User: The target is an NAD(P)H-binding protein from Nonomuraea sp. MG754425, with this sequence: AVFVHPRAMGQNPDPSLVRQSTGELLRLARDAGVSKAVVMSALNVDHPLDQQPSRLRGEYNKEVEAATEESGLPWTAIRPGWFATNAISSWGTQIRHGDVVRSAYGDTAWAPLHERDIAAVAAHALLHDDLIGHKPVLTGPEIMTQGQMIDAIGKAIGRPLRFEEVPHEAAREAMARGGLPVPLIDAFLTMQAASYLQAGLISDATENILGRPGLTFAQWATEQAAAFAT

The starting design is an 85-residue minibinder: MKIRKLTPKEVKELKLSKSTQKYIDKHVEEGKKAVKAGEELKPKIIPLPVHLKDIPPGIKFFAYVEDGEVSYYSVDYDVFDDDDN

The two are predicted to dock like this:
Amino acid sequence: AVFVHPRAMGQNPDPSLVRQSTGELLRLARDAGVSKAVVMSALNVDHPLDQQPSRLRGEYNKEVEAATEESGLPWTAIRPGWFATNAISSWGTQIRHGDVVRSAYGDTAWAPLHERDIAAVAAHALLHDDLIGHKPVLTGPEIMTQGQMIDAIGKAIGRPLRFEEVPHEAAREAMARGGLPVPLIDAFLTMQAASYLQAGLISDATENILGRPGLTFAQWATEQAAAFAT
Amino acid sequence: MKIRKLTPKEVKELKLSKSTQKYIDKHVEEGKKAVKAGEELKPKIIPLPVHLKDIPPGIKFFAYVEDGEVSYYSVDYDVFDDDDN
Repeated sequence: AVFVHPRAMGQNPDPSLVRQSTGELLRLARDAGVSKAVVMSALNVDHPLDQQPSRLRGEYNKEVEAATEESGLPWTAIRPGWFATNAISSWGTQIRHGDVVRSAYGDTAWAPLHERDIAAVAAHALLHDDLIGHKPVLTGPEIMTQGQMIDAIGKAIGRPLRFEEVPHEAAREAMARGGLPVPLIDAFLTMQAASYLQAGLISDATENILGRPGLTFAQWATEQAAAFAT
Repeated sequence: MKIRKLTPKEVKELKLSKSTQKYIDKHVEEGKKAVKAGEELKPKIIPLPVHLKDIPPGIKFFAYVEDGEVSYYSVDYDVFDDDDN
């Protein structure tokens, strides 16, 4: 079996070349006797392309998933939602430097997915055949707002934290006054809001595949407390 | 979130690959043709694969192509937008 991740395939900014090279890799794997492919995709892979944040990072989930489906190999496409580890990249610097975290879209809620559960589902898909031809959507077990996740981190590090919303319109106006092109600003603000389209989504696929409850964000925050230490 | 335009020196320091530059040039040329033809073409935001080891992990780089002109930007998702210390 082979595991395919778009981050490993994102060596070129051209999505069509990423699709082509992924297909070539999988043909070589098939010719070498690989029996199946498991691809890391995303919950939002079927959303409008300009609302898929990973594409702004050069991670072309849709193209890699399509190449895997077209490979002639038996395949599984894992479609995880918001990763708990995104808390580090989203808020880590602010938390290390102060007790107030500022962000837009304060009502946005996710079901943050623990990286060990992602890894466990991937291992299951590689070792077993029950997910062949399926695209399981994975979420964590609990829907949480940004403020609730930040509170959980504060408890884990022994330091009360406060979430403070910066209105979307104020952020847009400030960037526009700075002379940035409006289409650029709107692309990034749209991507920041993309999780709104996923608000309230929870899936039992993680629990069903693993035969246990998903790991909580509070547990994740306890395990990762050092990432937020000053 | 903080978006900042890169200077020409900073762009050179990204050491963009030939294939990345070729893809950027393709979109610049498409933009120039559209302007000459009087046609509207949406601006293009191109994520840049950058392999420099001293770049903080939260910082990403982009080419922005509009009307046959290119400019370059960095984005830091975890920087204060206002001076509120």

Where do they meet?

Advisor: The binder's strands cover a hydrophobic patch formed by target Leu180, Pro181, Pro183, Leu184 and Phe188, and reach target Leu56. Its second helix lies against the target loop from Gln11 to Asp14. All structures and outcomes here are computed rather than measured, with each predicted complex judged at its interface.

User: Taking the best design so far as the parent, is it correct that binder Phe80 to Pro outperforms it?

Advisor: Correct, it is predicted to bind better. Phe80, in the binder's C-terminal tail, has no steady contact, while proline rests against target Asn86. Its ring may also help by restricting a flexible backbone. This mutant becomes the parent.

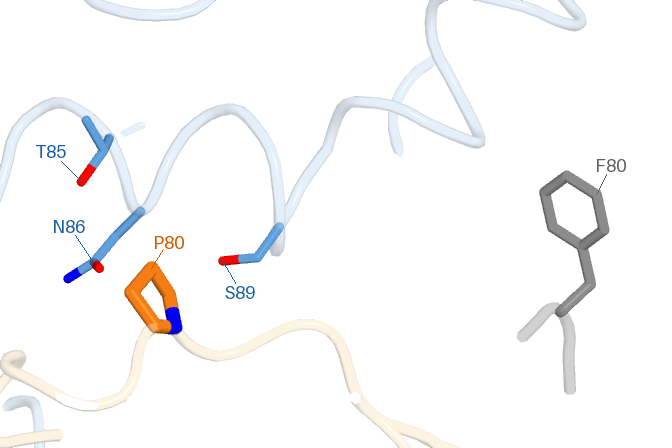
Binder Phe80 to Pro near target Thr85, Asn86 and Ser89, with the old side chain gray, the new one orange and target residues blue. These views use one predicted model apiece and draw its polar contacts as dashes; some don't hold up in repeat predictions, and the text doesn't count them.

User: Does binder Glu66 to Asp reduce affinity?

Advisor: No, predicted affinity stays about the same. Glu66, on the third strand, only grazes target Pro183, and the shorter aspartate loses that touch. The binder repositions and its tail meets target Ser90, Trp91 and Arg102, without net benefit. Glu66 stays.

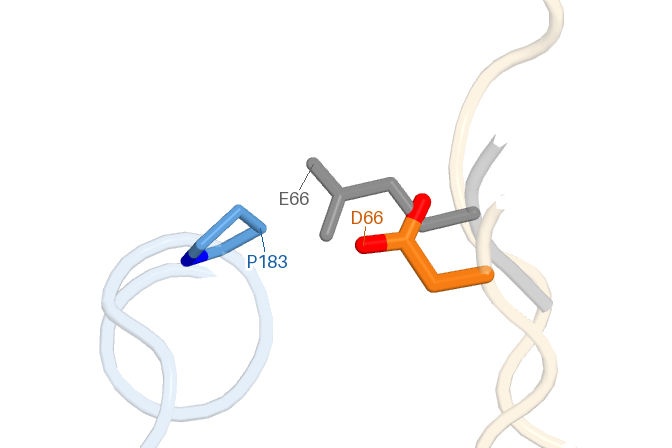
Binder Glu66 to Asp beside target Pro183.

User: Tell me if binder Phe62 to Ile compromises binding.

Advisor: It doesn't; it strengthens predicted binding. On the third strand, Phe62 touches target Leu56 and Phe188. Isoleucine keeps only Phe188, but the binder settles differently and its Lys60 reaches target Arg57. A smaller hydrophobic side chain may allow a better overall fit. The edit is carried forward.

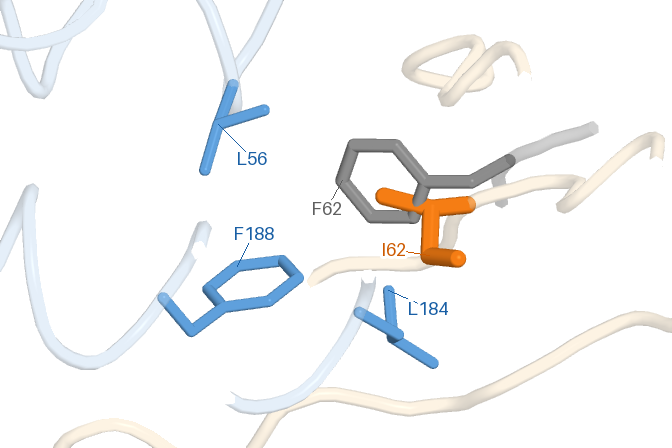
Binder Phe62 to Ile with target Leu56, Leu184 and Phe188.

User: Does binder Tyr64 to Ile bring about stronger binding?

Advisor: No, predicted binding roughly matches the parent's. This third-strand tyrosine lies against target Pro181 and Leu184, whereas isoleucine meets Pro181 and Pro183. In the altered arrangement, binder Lys42 forms a salt bridge with target Asp50, but binder Ile3 and Ile62 leave target Phe188. Gains and losses seem to cancel, and Tyr64 remains.

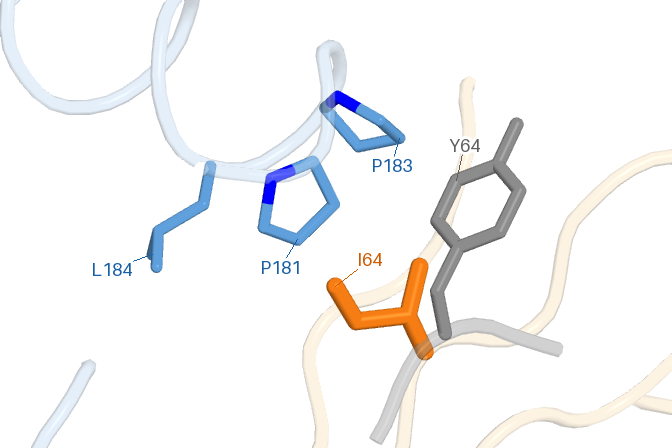
Binder Tyr64 to Ile with target Pro181, Pro183 and Leu184.

User: Describe the change in predicted affinity from binder Asp84 to Arg.

Advisor: It holds steady. Asp84, in the tail, forms a salt bridge with target Arg177, while arginine finds no lasting partner. Reversing the charge costs little, suggesting that this bridge is dispensable. The parent is unchanged.

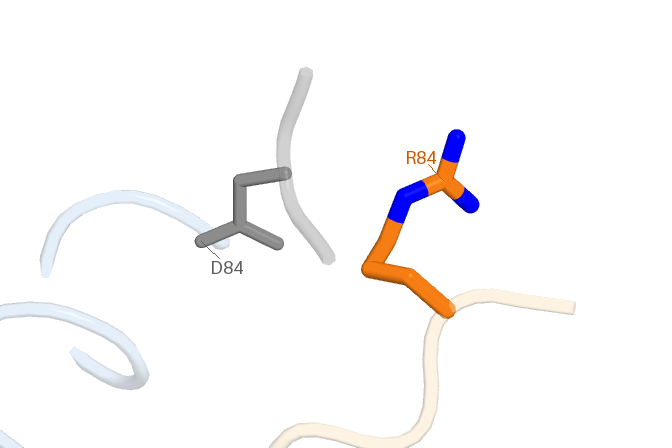
Binder Asp84 to Arg, with no target residue close enough to draw.

User: Is it correct that binder Pro56 to Ser outperforms the parent?

Advisor: Incorrect; predicted performance is on par. Neither residue makes steady contact from this loop, and losing the touch between binder Lys60 and target Arg57 makes little difference. Pro56 is kept.

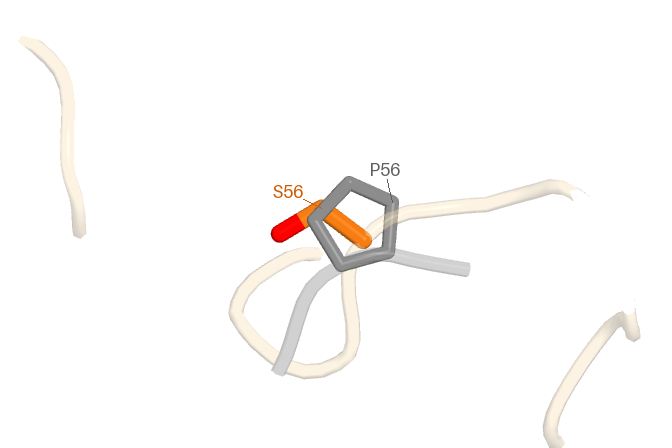
Binder Pro56 to Ser, with no target residue within drawing range.

User: Does binder Thr20 to Trp reduce affinity?

Advisor: Yes, predicted affinity drops sharply. Thr20, on the second helix, sits against target Pro13. Tryptophan touches target Asn12 and Pro13 and hydrogen bonds to the backbone of target Gln11. However, binder Ile46 and Pro49 lose Pro13, and binder Ser19 loses its hydrogen bond to Asn12. The bulky ring probably pushes its neighbors off this loop.

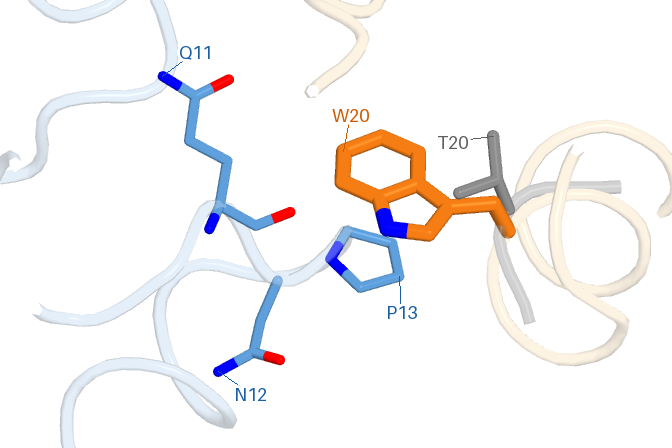
Binder Thr20 to Trp with target Gln11, Asn12 and Pro13.

User: Tell me if binder Tyr23 to Phe compromises binding.

Advisor: Yes, predicted binding is compromised. Both rings, on the same helix, contact target Pro13 and Asp14, but the binder moves and its Ile45 loses target Leu56. The hydroxyl may suit the polar surroundings of Asp14, although no hydrogen bond is evident to confirm that.

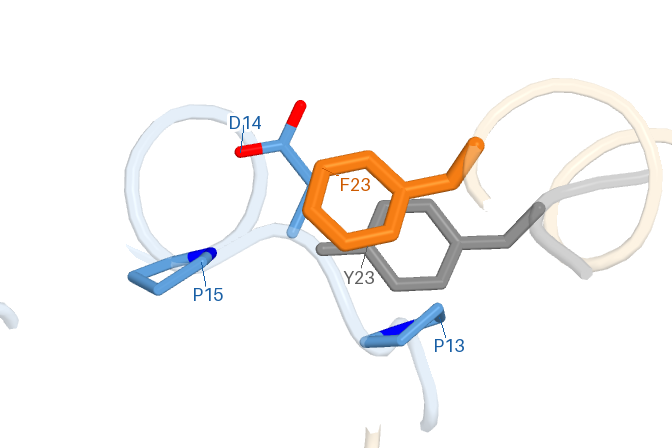
Binder Tyr23 to Phe with target Pro13, Asp14 and Pro15.

User: Does binder Thr20 to Met bring about stronger binding?

Advisor: No, predicted binding weakens, though less than with tryptophan. Methionine keeps threonine's contact with target Pro13, yet binder Pro49 again loses that residue, and the tail gives up contacts with target Arg57 and Gln94. Both larger replacements point to limited room here, so Thr20 stays.

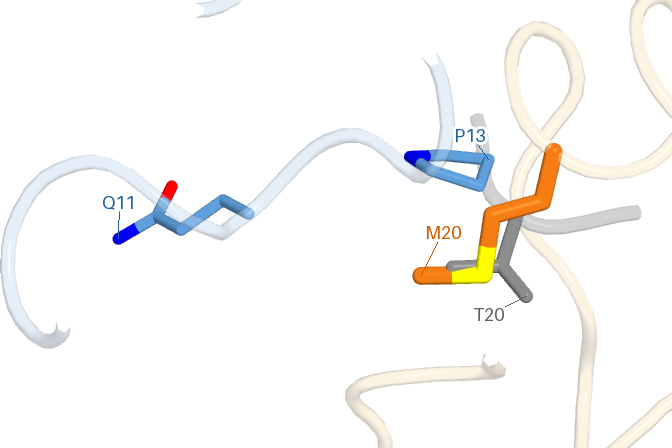
Binder Thr20 to Met with target Gln11 and Pro13.

User: How does predicted affinity change with binder Pro47 to Leu?

Advisor: It falls steeply. Proline and leucine both reach target Leu56, Arg57 and Gly58 from the second strand. The binder is displaced, though, separating its Ser19 from target Asn12 and its Ile45 from target Leu56. Proline's compact, rigid shape may be what lets those other contacts form.

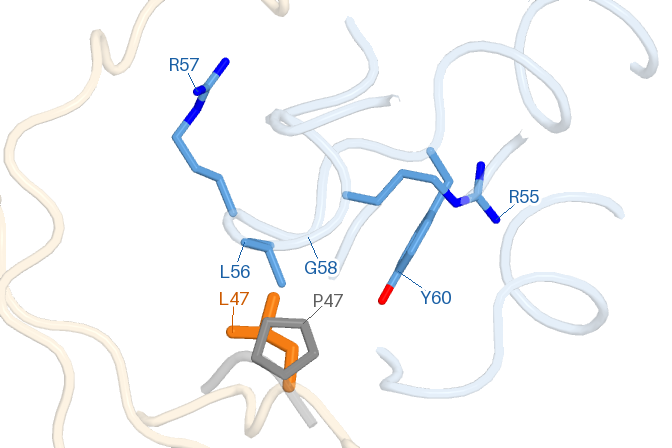
Binder Pro47 to Leu with target Arg55, Leu56, Arg57, Gly58 and Tyr60.

User: Is it correct that binder Tyr64 to Arg outperforms the parent?

Advisor: Incorrect; it is predicted to do far worse. Tyrosine covers target Pro181 and Leu184, but with arginine the complex cannot be placed reliably, so its contacts are unknown. Since isoleucine is tolerated, the likely problem is putting a charge against a hydrophobic surface.

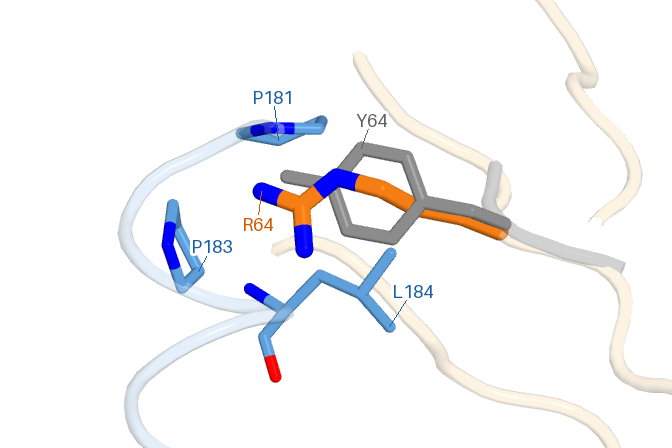
Binder Tyr64 to Arg, overlaid on the parent's pose, with target Pro181, Pro183 and Leu184.

User: Does binder Asp84 to Leu reduce affinity?

Advisor: Yes, it reduces predicted affinity. The salt bridge to target Arg177 gives way to a contact with target Arg57, which binder Lys60 loses. The bridge alone cannot explain this, because the arginine mutant also lacks it. This tail position may simply prefer a polar side chain.

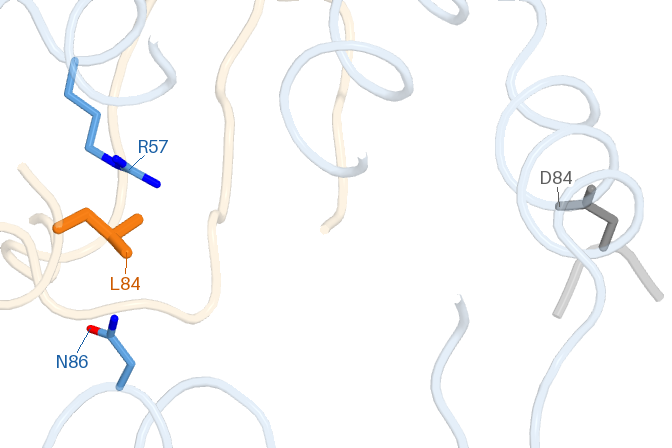
Binder Asp84 to Leu with target Arg57 and Asn86.

User: Tell me if binder Ile46 to Val compromises binding.

Advisor: No, predicted binding is intact. Both branched side chains touch target Pro13 from the second strand, so the extra carbon seems unnecessary, even though the binder adjusts its position. With nothing gained, Ile46 remains.

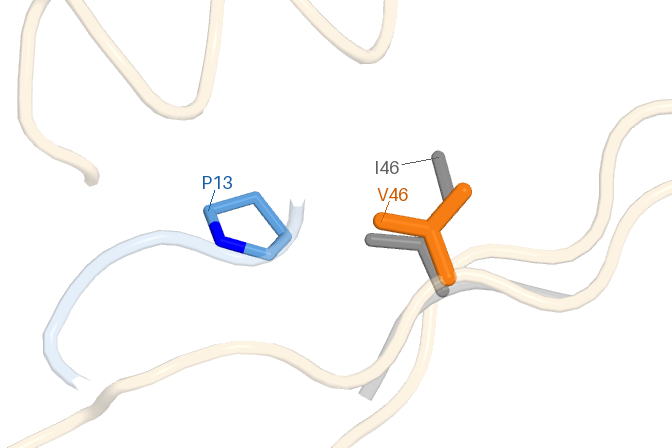
Binder Ile46 to Val beside target Pro13.

User: Does binder Val79 to Lys bring about stronger binding?

Advisor: Yes, stronger binding is predicted. Valine has no steady partner, while lysine reaches from the tail to target Ser89. The binder reorients and its Pro80 leaves target Gln94. No salt bridge appears, so length and polarity may matter more than charge pairing. This mutant becomes the parent.

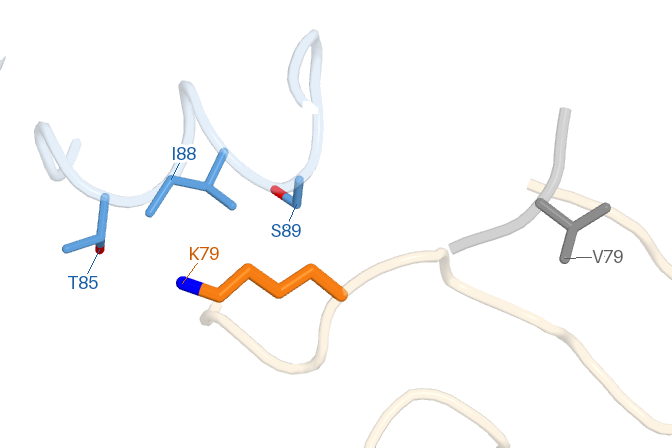
Binder Val79 to Lys with target Thr85, Ile88 and Ser89.

User: Describe the change in predicted affinity from binder Asp81 to Asn.

Advisor: It stays about level. The aspartate skims target Thr85 and Asn86, and asparagine skims target Arg7 instead. Such marginal tail contacts seem indifferent to the charge, and Asp81 is retained.

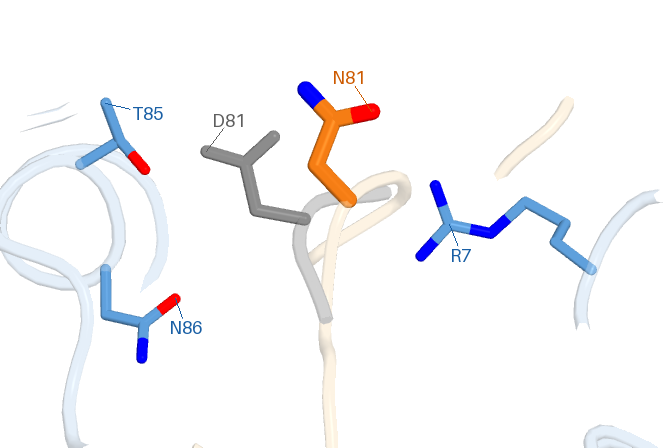
Binder Asp81 to Asn with target Arg7, Thr85 and Asn86.

User: Is it correct that binder Ser19 to Ile outperforms the parent?

Advisor: Incorrect; it is predicted to underperform. In this parent, Ser19 on the second helix only brushes target Asn12, as does isoleucine. The binder moves and even gains contacts with target Gln94 and Gln192, so the contacts don't explain the decline. A small polar residue may fit better beside asparagine.

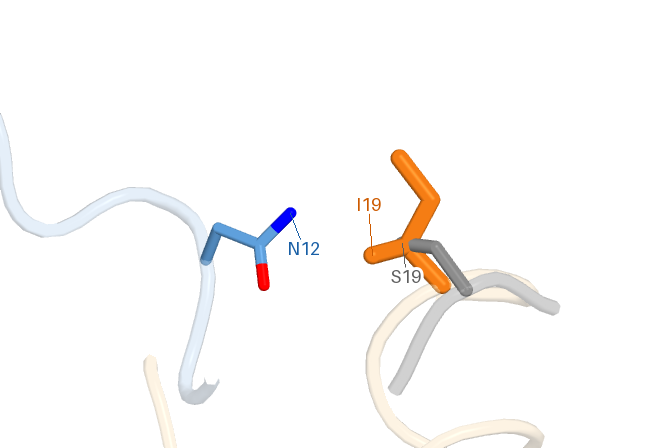
Binder Ser19 to Ile beside target Asn12.

User: Does binder Tyr77 to Val reduce affinity?

Advisor: Yes, predicted affinity is lower. Tyr77, near the start of the tail, lies against target Arg57, and aromatic rings often pair well with arginine. Valine has no steady contact and is probably too short to reach.

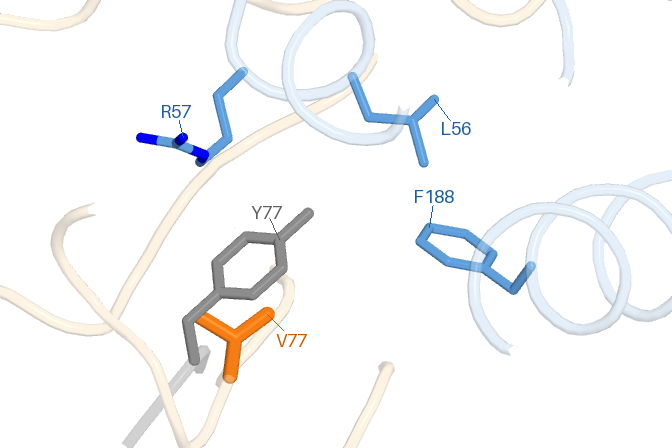
Binder Tyr77 to Val with target Leu56, Arg57 and Phe188.

User: Which design is best overall?

Advisor: The one combining Phe80 to Pro, Phe62 to Ile and Val79 to Lys. It is predicted to bind far better than the start, with a confidently modelled interface. Its sequence is: MKIRKLTPKEVKELKLSKSTQKYIDKHVEEGKKAVKAGEELKPKIIPLPVHLKDIPPGIKFIAYVEDGEVSYYSVDYDKPDDDDN

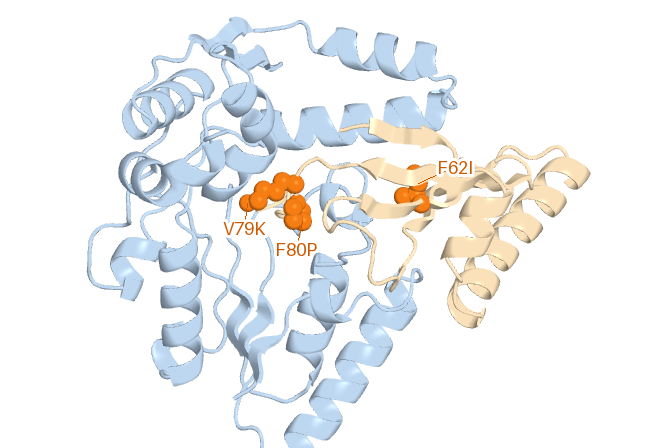
The final complex, with the target pale blue, the binder pale orange and side chains that differ from the start as orange spheres.

User: What does this target want from a binder?

Advisor: The predictions favor nonpolar cover for the target patch from Leu180 to Phe188, supplied by binder Met1, Ile3, Pro43, Ile45, Ile62, Tyr64, Tyr73 and Val75. Of these, only positions 62 and 64 are tested. Isoleucine beats phenylalanine at 62, while 64 accepts tyrosine or isoleucine but fares badly with arginine.

Around target Asn12, Pro13 and Asp14, they favor a close fit from the binder: small, polar Ser19 and Thr20, Tyr23 with its hydroxyl, and isoleucine or valine at 46. Along target Leu56 to Gly58, they favor compact binder Pro47, with Tyr77 reaching target Arg57.

In the binder's tail, they favor Lys79 near target Ser89, proline at 80 and a polar residue at 84. Tail contacts vary between models, so individual pairings deserve less trust. The edits to avoid are those that add bulk at binder positions 19, 20 or 47, put a charge against the hydrophobic patch, or strip away the reach of Tyr77.